# Binding an acyl carrier protein: a walk along an antibody interface

The target is an acyl carrier protein from Actinomycetes.

Target sequence: MNVHQATALFRRVLENPEVTAESDFFDAGGDSLLATRVLSAVARDHGVELTFEDFLLAPTPATLAGAVSAGAVSGGAVSGGAVPTGAVSGGAVSAGAVSDGAVSGGPR

Starting antibody, heavy and light variable domains: VH: QVQLQESGPGLVKPSETLSLTCSISGVSIRLYVWSWIRQSPGKGLEWIGYIDVEGSADYNPSLKSRLTISVDTSKNQFSLKITSVTAADTAVYYCASDTSITEDDPGYWGQGTPVTVSS VL: EIVLTQSPATLSVSPGGRASLSCRASQSIQNSLSWYQQKPGQAPRLVIYGASNRATDISPRFSGSRSGTDFNLTISRMQSGDFAVYFCQQTNDDPYTFGQGTKLEIK

Every structure and every effect on binding described here is a computational call, resting on how a structure prediction model scored the interface; nothing was measured.

## Heavy CDR-H2 and CDR-H3 over the first helix

The first variant carried two heavy-chain substitutions, D52L/S100I, with residues counted straight along each chain rather than by an antibody numbering scheme. In the starting design, heavy D52 in CDR-H2 hydrogen-bonded to target H4 and packed against it, while heavy S100 in CDR-H3 hydrogen-bonded to target Q5. D52L/S100I was predicted to make a tighter binder than the starting design, by a plain margin, and it became the new template. Heavy L52 now packed on H4 and T7. Heavy I100 packed on Q5 and D45, and its backbone hydrogen-bonded to R12. The modelled pose also shifted: heavy V53 gained a backbone hydrogen bond to R11, and heavy V33 lost its packing on Q5. The likely reason is that larger nonpolar side chains covered more of the helix than the small polar contacts they replaced, though the pair was never split to show which mattered more.

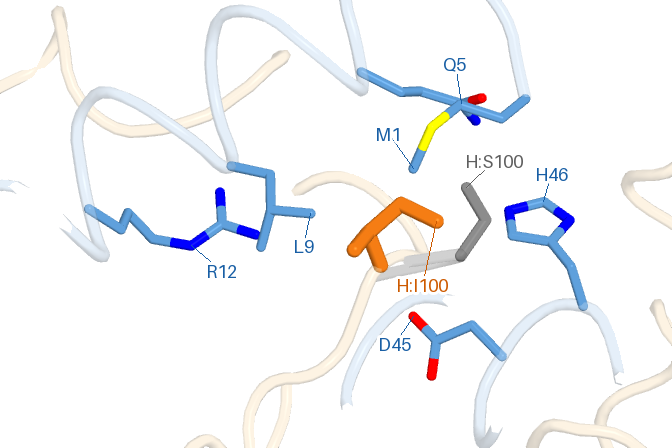
Heavy S100I near target residues M1, Q5, L9, R12, D45 and H46, with the old side chain in gray, the new one in orange and the target in blue. These views use one predicted model apiece and draw its polar contacts as dashes; the description keeps to bonds found in a majority of the models.

## The light chain and the arginine-rich flanks

The next variant carried one light-chain substitution, Q30N. Light Q30 sits in CDR-L1, and in the template it made only slight contact with target H46. The predicted affinity of this variant was lower than the template's, so the template stayed as it was. Light N30 packed on H46, and light S32 gained a hydrogen bond to the backbone of D45, but light N53 lost its hydrogen bond to the backbone of R44. Asparagine has the same amide group on a shorter arm. Since contacts were both gained and lost, they do not clearly explain the drop.

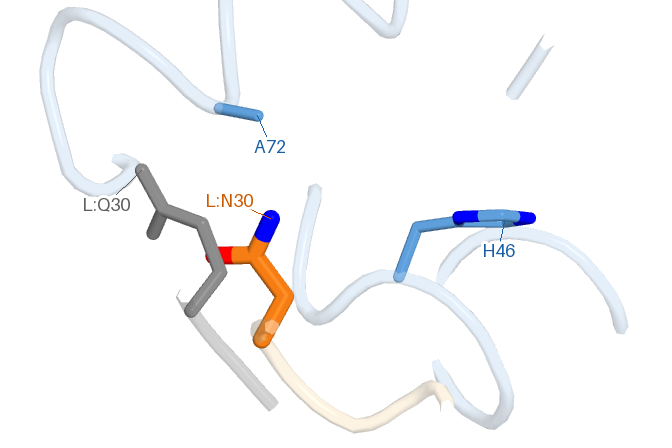
Light Q30N beside target residues H46 and A72.

R30V/E103A changed two charged heavy-chain residues. Heavy R30, in CDR-H1, formed a salt bridge with target E18, packed on P17 and hydrogen-bonded to that residue's backbone; its own backbone hydrogen-bonded to R11, even though the two arginines' like charges lay close together. Heavy E103, in CDR-H3, made marginal contact with R44. The predicted effect on binding was strongly unfavorable, and the template was kept. Neither new side chain was placed with confidence. Valine carries no charge and cannot pair with E18, which may account for part of the loss, but the two substitutions were tested only together.

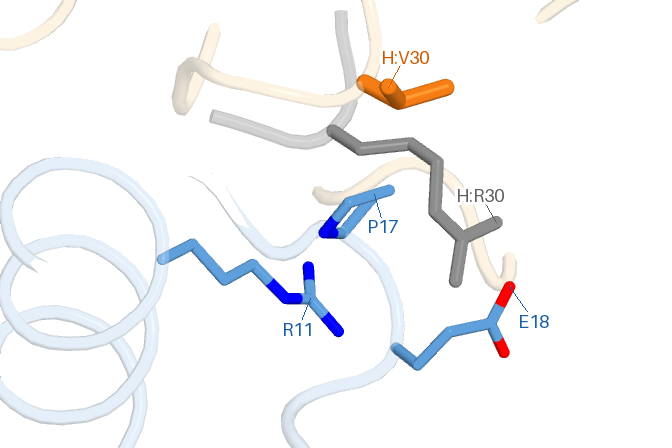
Heavy R30V near target residues R11, P17 and E18.

Y32A/Y49K joined a heavy-chain substitution to a light-chain one. Heavy Y32, in CDR-H1, packed on target R12. Light Y49, a framework residue, hydrogen-bonded to R44 and packed on it. As long as both substitutions were included, the binder was expected to underperform the template by a wide margin, so neither was carried forward. Heavy A32 only grazed A8, light K49 brought a positive charge close to the positive R44, and heavy L31 lost its backbone hydrogen bond to R12. Two aromatic rings had gone and a likely repulsion had arrived, though the shares of the blame cannot be separated.

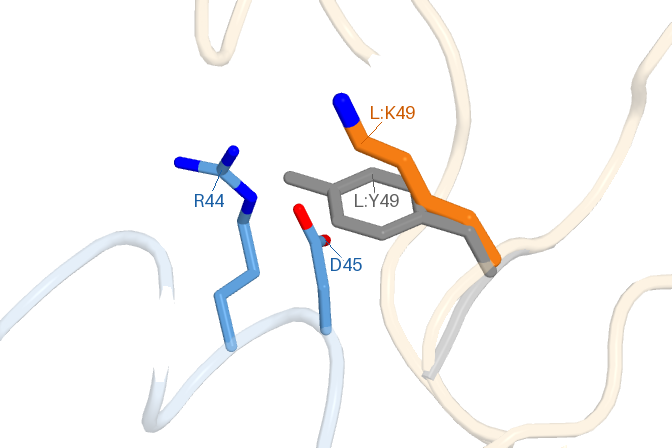
Light Y49K near target residues R44 and D45.

Heavy E103D then tested position 103 by itself. The template's E103 still did little more than brush R44. Introducing aspartate was predicted to loosen the template's grip on the target severely, and the template did not change. Yet heavy D103 was modelled in a salt bridge with target R37, which on its face looks like a gain. The contacts therefore do not explain the result. Aspartate keeps the negative charge but is shorter than glutamate, so charge alone was evidently not enough in this setting.

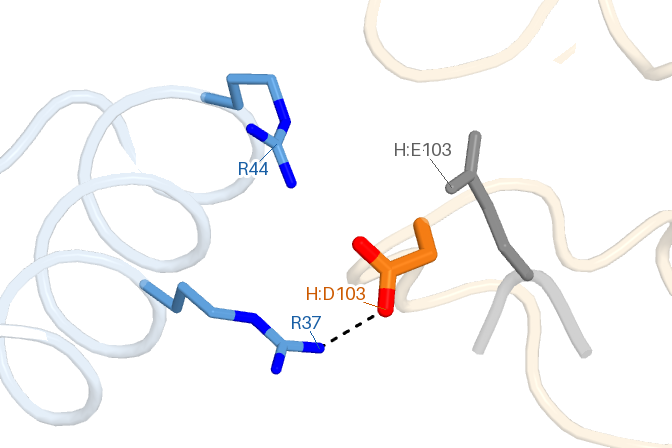
Heavy E103D near target residues R37 and R44.

## Heavy V53 and its neighbors

V53I/Y49D paired a heavy-chain substitution in CDR-H2 with another at light position 49. Heavy V53 held target R11 through a backbone hydrogen bond, and light Y49 was still bonded to R44 and packed on it. The pair was predicted to make a much looser binder than the template, which was retained. Neither new residue was confidently placed. An aspartate might have been expected to suit the positive R44, but here, as with lysine, the predicted result was poor. That hints that tyrosine's ring matters at light 49 more than the sign of a charge, with the caution that both tests included a second substitution.

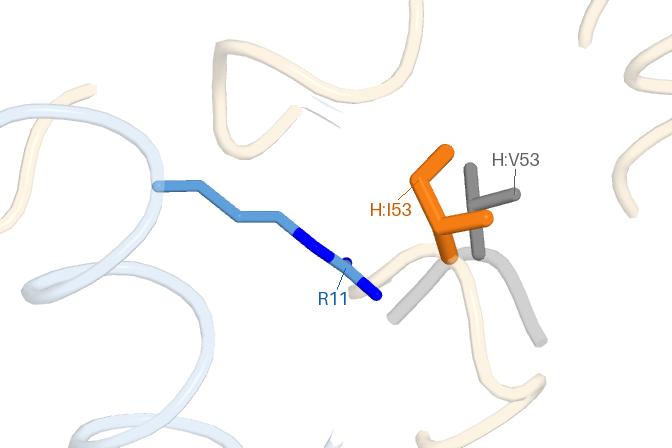
Heavy V53I near target residue R11.

Heavy T99K was a single substitution in CDR-H3, where T99 lightly touched target D45. Predicted affinity was far lower than the template's, and the template stood. The new lysine had no reliably modelled position, so no contact can be credited or blamed. Its opposite charge to D45 did not rescue it; a long, charged side chain may simply be too much for a spot that held a small one.

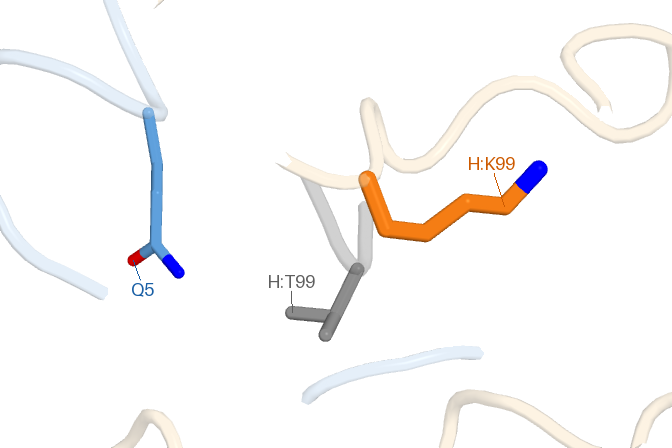
Heavy T99K near target residue Q5.

L52V/V53L altered two adjacent heavy-chain residues in CDR-H2. Heavy L52 packed on target H4 and T7, while V53 supplied the backbone hydrogen bond to R11. The predicted effect on binding was strongly unfavorable, and the template was left alone. Both new residues lacked a confident placement. All the side chains involved are nonpolar, so a change in polarity is an unlikely cause. Size is the likelier issue, with less bulk at 52 and more at 53, but the variant does not say which counted.

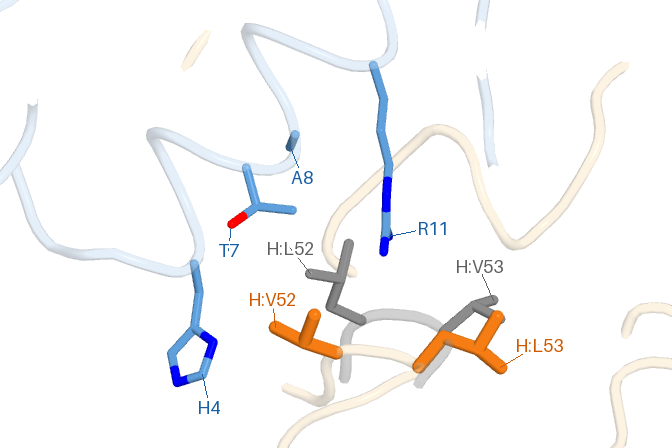
Heavy L52V and V53L near target residues H4, T7, A8 and R11.

## CDR-H1 against the helix and its arginines

Heavy V33I was tested alone. In the template, V33 packed on target H4. With isoleucine included, the binder was expected to underperform the template, though not drastically, and the template was unchanged. Heavy I33 reached H4, Q5 and A8, and heavy E103 gained packing and a salt bridge with R44. Against that, heavy L31 lost its backbone hydrogen bond to R12. The added contacts would suggest a gain, so the lost bond is at best a partial explanation.

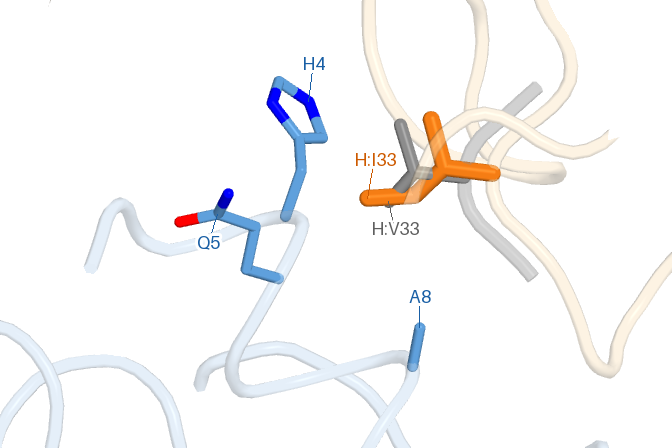
Heavy V33I near target residues H4, Q5 and A8.

Y32D/I100Q put more polar side chains at two heavy-chain positions. Y32 packed on target R12; I100 packed on Q5 and D45 and made its backbone hydrogen bond to R12. Grafting the pair onto the template was predicted to loosen its grip greatly, and the template was kept. Heavy D32 had only slight contact with A8 and R12, heavy Q100 scarcely met D45, the pose shifted, and light N53 lost its bond to the backbone of R44. Swapping an aromatic and a nonpolar side chain for polar ones probably cost packing, although the two effects are tangled.

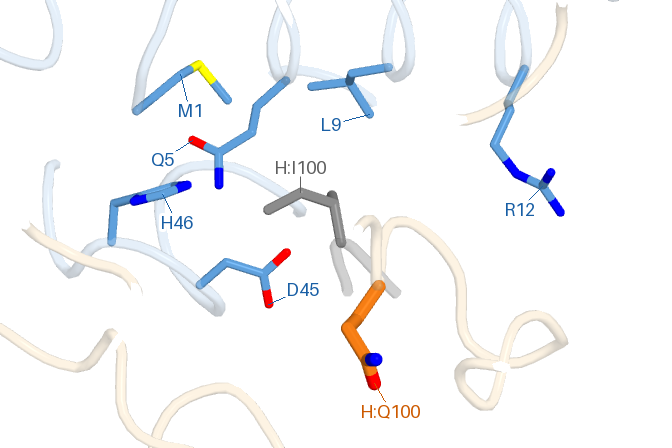
Heavy I100Q near target residues M1, Q5, L9, R12, D45 and H46.

Heavy L31F was a single substitution. L31 packed on target R11 and P17, and its backbone hydrogen-bonded to R12. Phenylalanine was predicted to make the binder plainly tighter than the template, and the variant became the new template. Heavy F31 kept the backbone bond and packed on R11, R12, E15 and P17. The larger aromatic side chain likely gained by covering more of this surface, and because nothing else was changed, the predicted improvement can be assigned to this position.

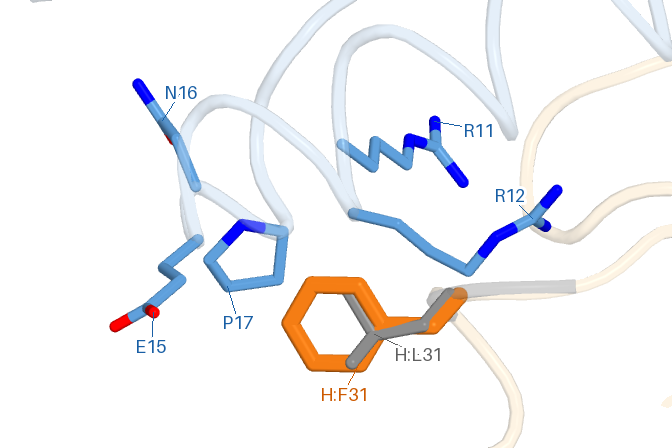
Heavy L31F near target residues R11, R12, E15, N16 and P17.

F31Y/D98M revisited that position and added a substitution in CDR-H3. In the new template, heavy F31 made the contacts just described, and heavy D98 formed a salt bridge with target R12. The predicted affinity of the pair was far lower than the template's, so F31 and D98 stayed. Heavy Y31 packed on the same four residues but lost the backbone hydrogen bond to R12; heavy M98 packed on Q5, and light Y49 no longer packed on R44. Methionine is uncharged and cannot replace the salt bridge, a likely contributor, but the harm cannot be assigned to either substitution alone.

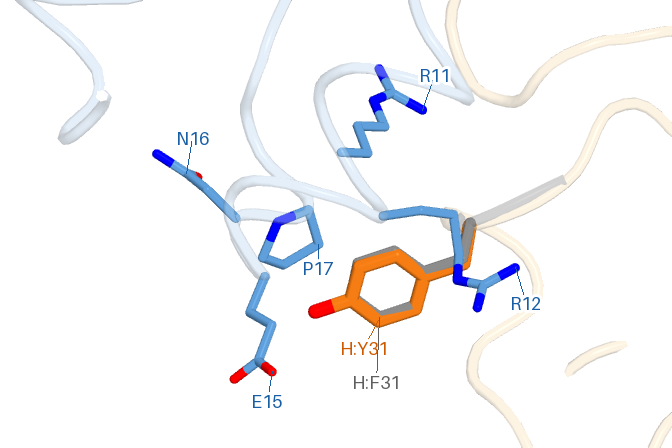
Heavy F31Y near target residues R11, R12, E15, N16 and P17.

Y32I/V53M changed one heavy-chain residue in CDR-H1 and one in CDR-H2. Y32 packed on target R12, and V53 made its backbone hydrogen bond to R11. The predicted effect was strongly unfavorable, and the template was retained. Neither new side chain was modelled with confidence. Isoleucine is nonpolar and fairly bulky but has no aromatic ring, which may be what position 32 missed; methionine at 53 is an equally open suspect.

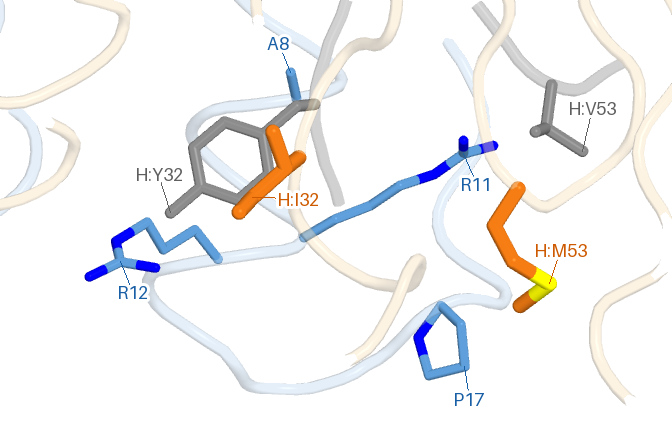
Heavy Y32I and V53M near target residues A8, R11, R12 and P17.

## CDR-H2 facing the start of the target

V53T/G55R made two heavy-chain substitutions in CDR-H2. V53 was still bonded to target R11 through its backbone, and G55 just touched H4. With both included, the binder was expected to fall short of the template, and the template did not change. Heavy T53 hydrogen-bonded to R11 through its side chain instead, heavy R55 packed on H4, and the pose shifted. These contacts do not account for the loss.

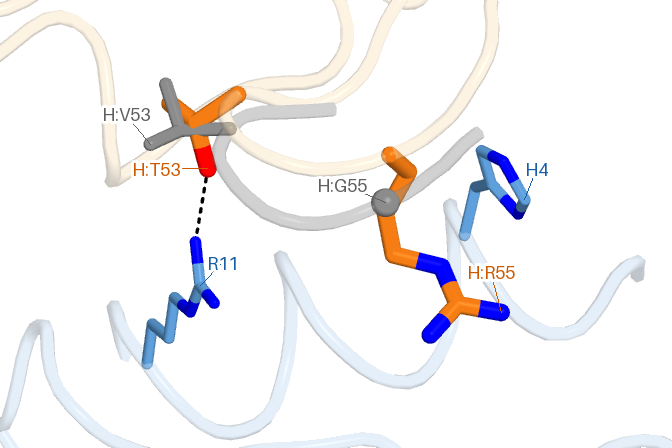
Heavy V53T and G55R near target residues H4 and R11.

Heavy V33I was then tried again, this time beside F31. V33 now packed on both target H4 and Q5. The substitution was predicted to leave the template's grip essentially unchanged, and V33 was kept. Heavy I33 packed on the same two residues, which fits a neutral result: one extra carbon brought no new contact.

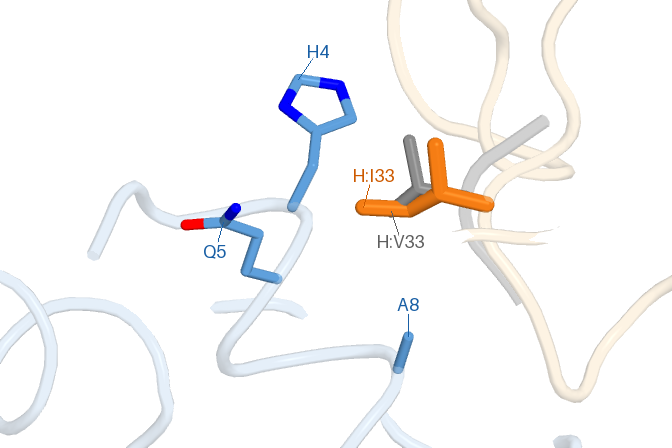
Heavy V33I, in the template carrying F31, near target residues H4, Q5 and A8.

Y50E/E103D combined a heavy-chain substitution in CDR-H2 with the return of aspartate at 103. Y50 hydrogen-bonded to target N2 and packed on H4, while E103 had slight contact with R44. The pair was predicted to make a much tighter binder than the template, and it was carried forward. Heavy E50 kept the bond to N2 but gave up the packing on H4, heavy D103 formed a salt bridge with R37, and heavy I100 gained packing on M1. Opposite charges at 103 and R37 plausibly help, yet D103 made the same salt bridge when it was predicted to do badly alone in an earlier template. The predicted benefit must therefore depend on E50, on F31 or on the combination, and E50 was not tested separately.

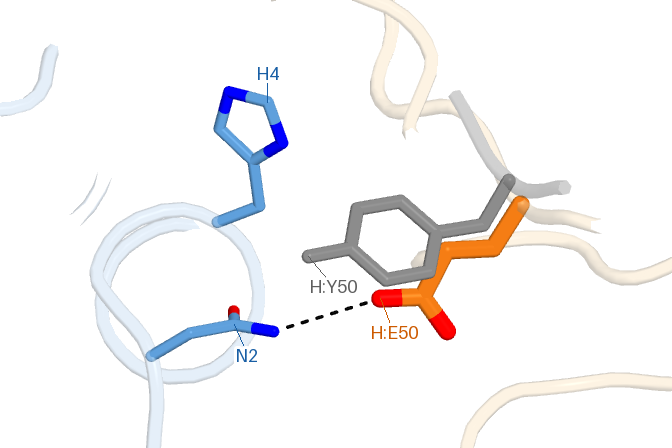
Heavy Y50E near target residues N2 and H4.

## The assembled interface

That last variant was the best of the series, predicted to bind far better than the starting design. It carries five heavy-chain substitutions, L31F, Y50E, D52L, S100I and E103D, and an unchanged light chain.

Final antibody, heavy and light variable domains: VH: QVQLQESGPGLVKPSETLSLTCSISGVSIRFYVWSWIRQSPGKGLEWIGEILVEGSADYNPSLKSRLTISVDTSKNQFSLKITSVTAADTAVYYCASDTIITDDDPGYWGQGTPVTVSS VL: EIVLTQSPATLSVSPGGRASLSCRASQSIQNSLSWYQQKPGQAPRLVIYGASNRATDISPRFSGSRSGTDFNLTISRMQSGDFAVYFCQQTNDDPYTFGQGTKLEIK

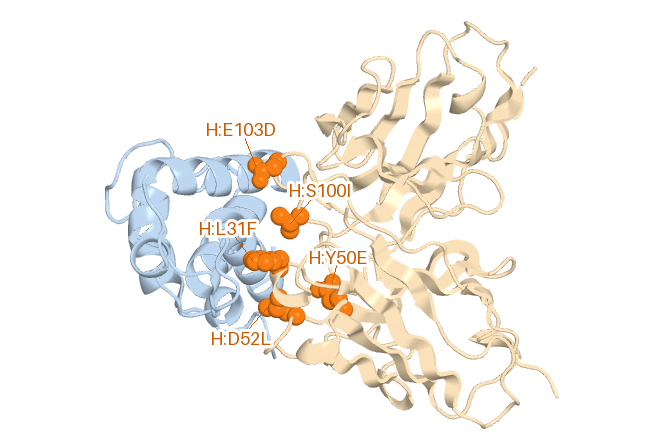
The whole final complex, with the target in pale blue, the binder in pale orange and the side chains that differ from the start shown as orange spheres.

## What this target wants from a binder

The predictions favor a heavy chain that lays nonpolar and aromatic side chains along the target's first helix and places negative charges beside its arginines. In CDR-H1, position 31 favors a large aromatic: phenylalanine was predicted to beat leucine on its own, while tyrosine was tested only alongside the loss of D98. Tyrosine looks best kept at 32, since alanine, aspartate and isoleucine all accompanied large predicted losses, each with a partner substitution. Position 33 wants a modest nonpolar residue, and enlarging it brought no predicted benefit.

In CDR-H2, leucine at 52 suits H4 and T7, and valine at 53 is best left alone, as every variant that changed it was predicted to be worse, though never by itself. In CDR-H3, the computed contacts support isoleucine at 100, a small residue at 99 and an acid at 98 to pair with R12. Aspartate at 103 can pair with R37, but its value depends on its surroundings.

On the light chain, tyrosine at 49 appears to suit R44 better than either charge tried there, and the predictions preferred glutamine at 30 to asparagine. They also argue against a positive charge facing R44, a long charged side chain at heavy 99, and the assumption that a newly modelled salt bridge will always raise the predicted affinity.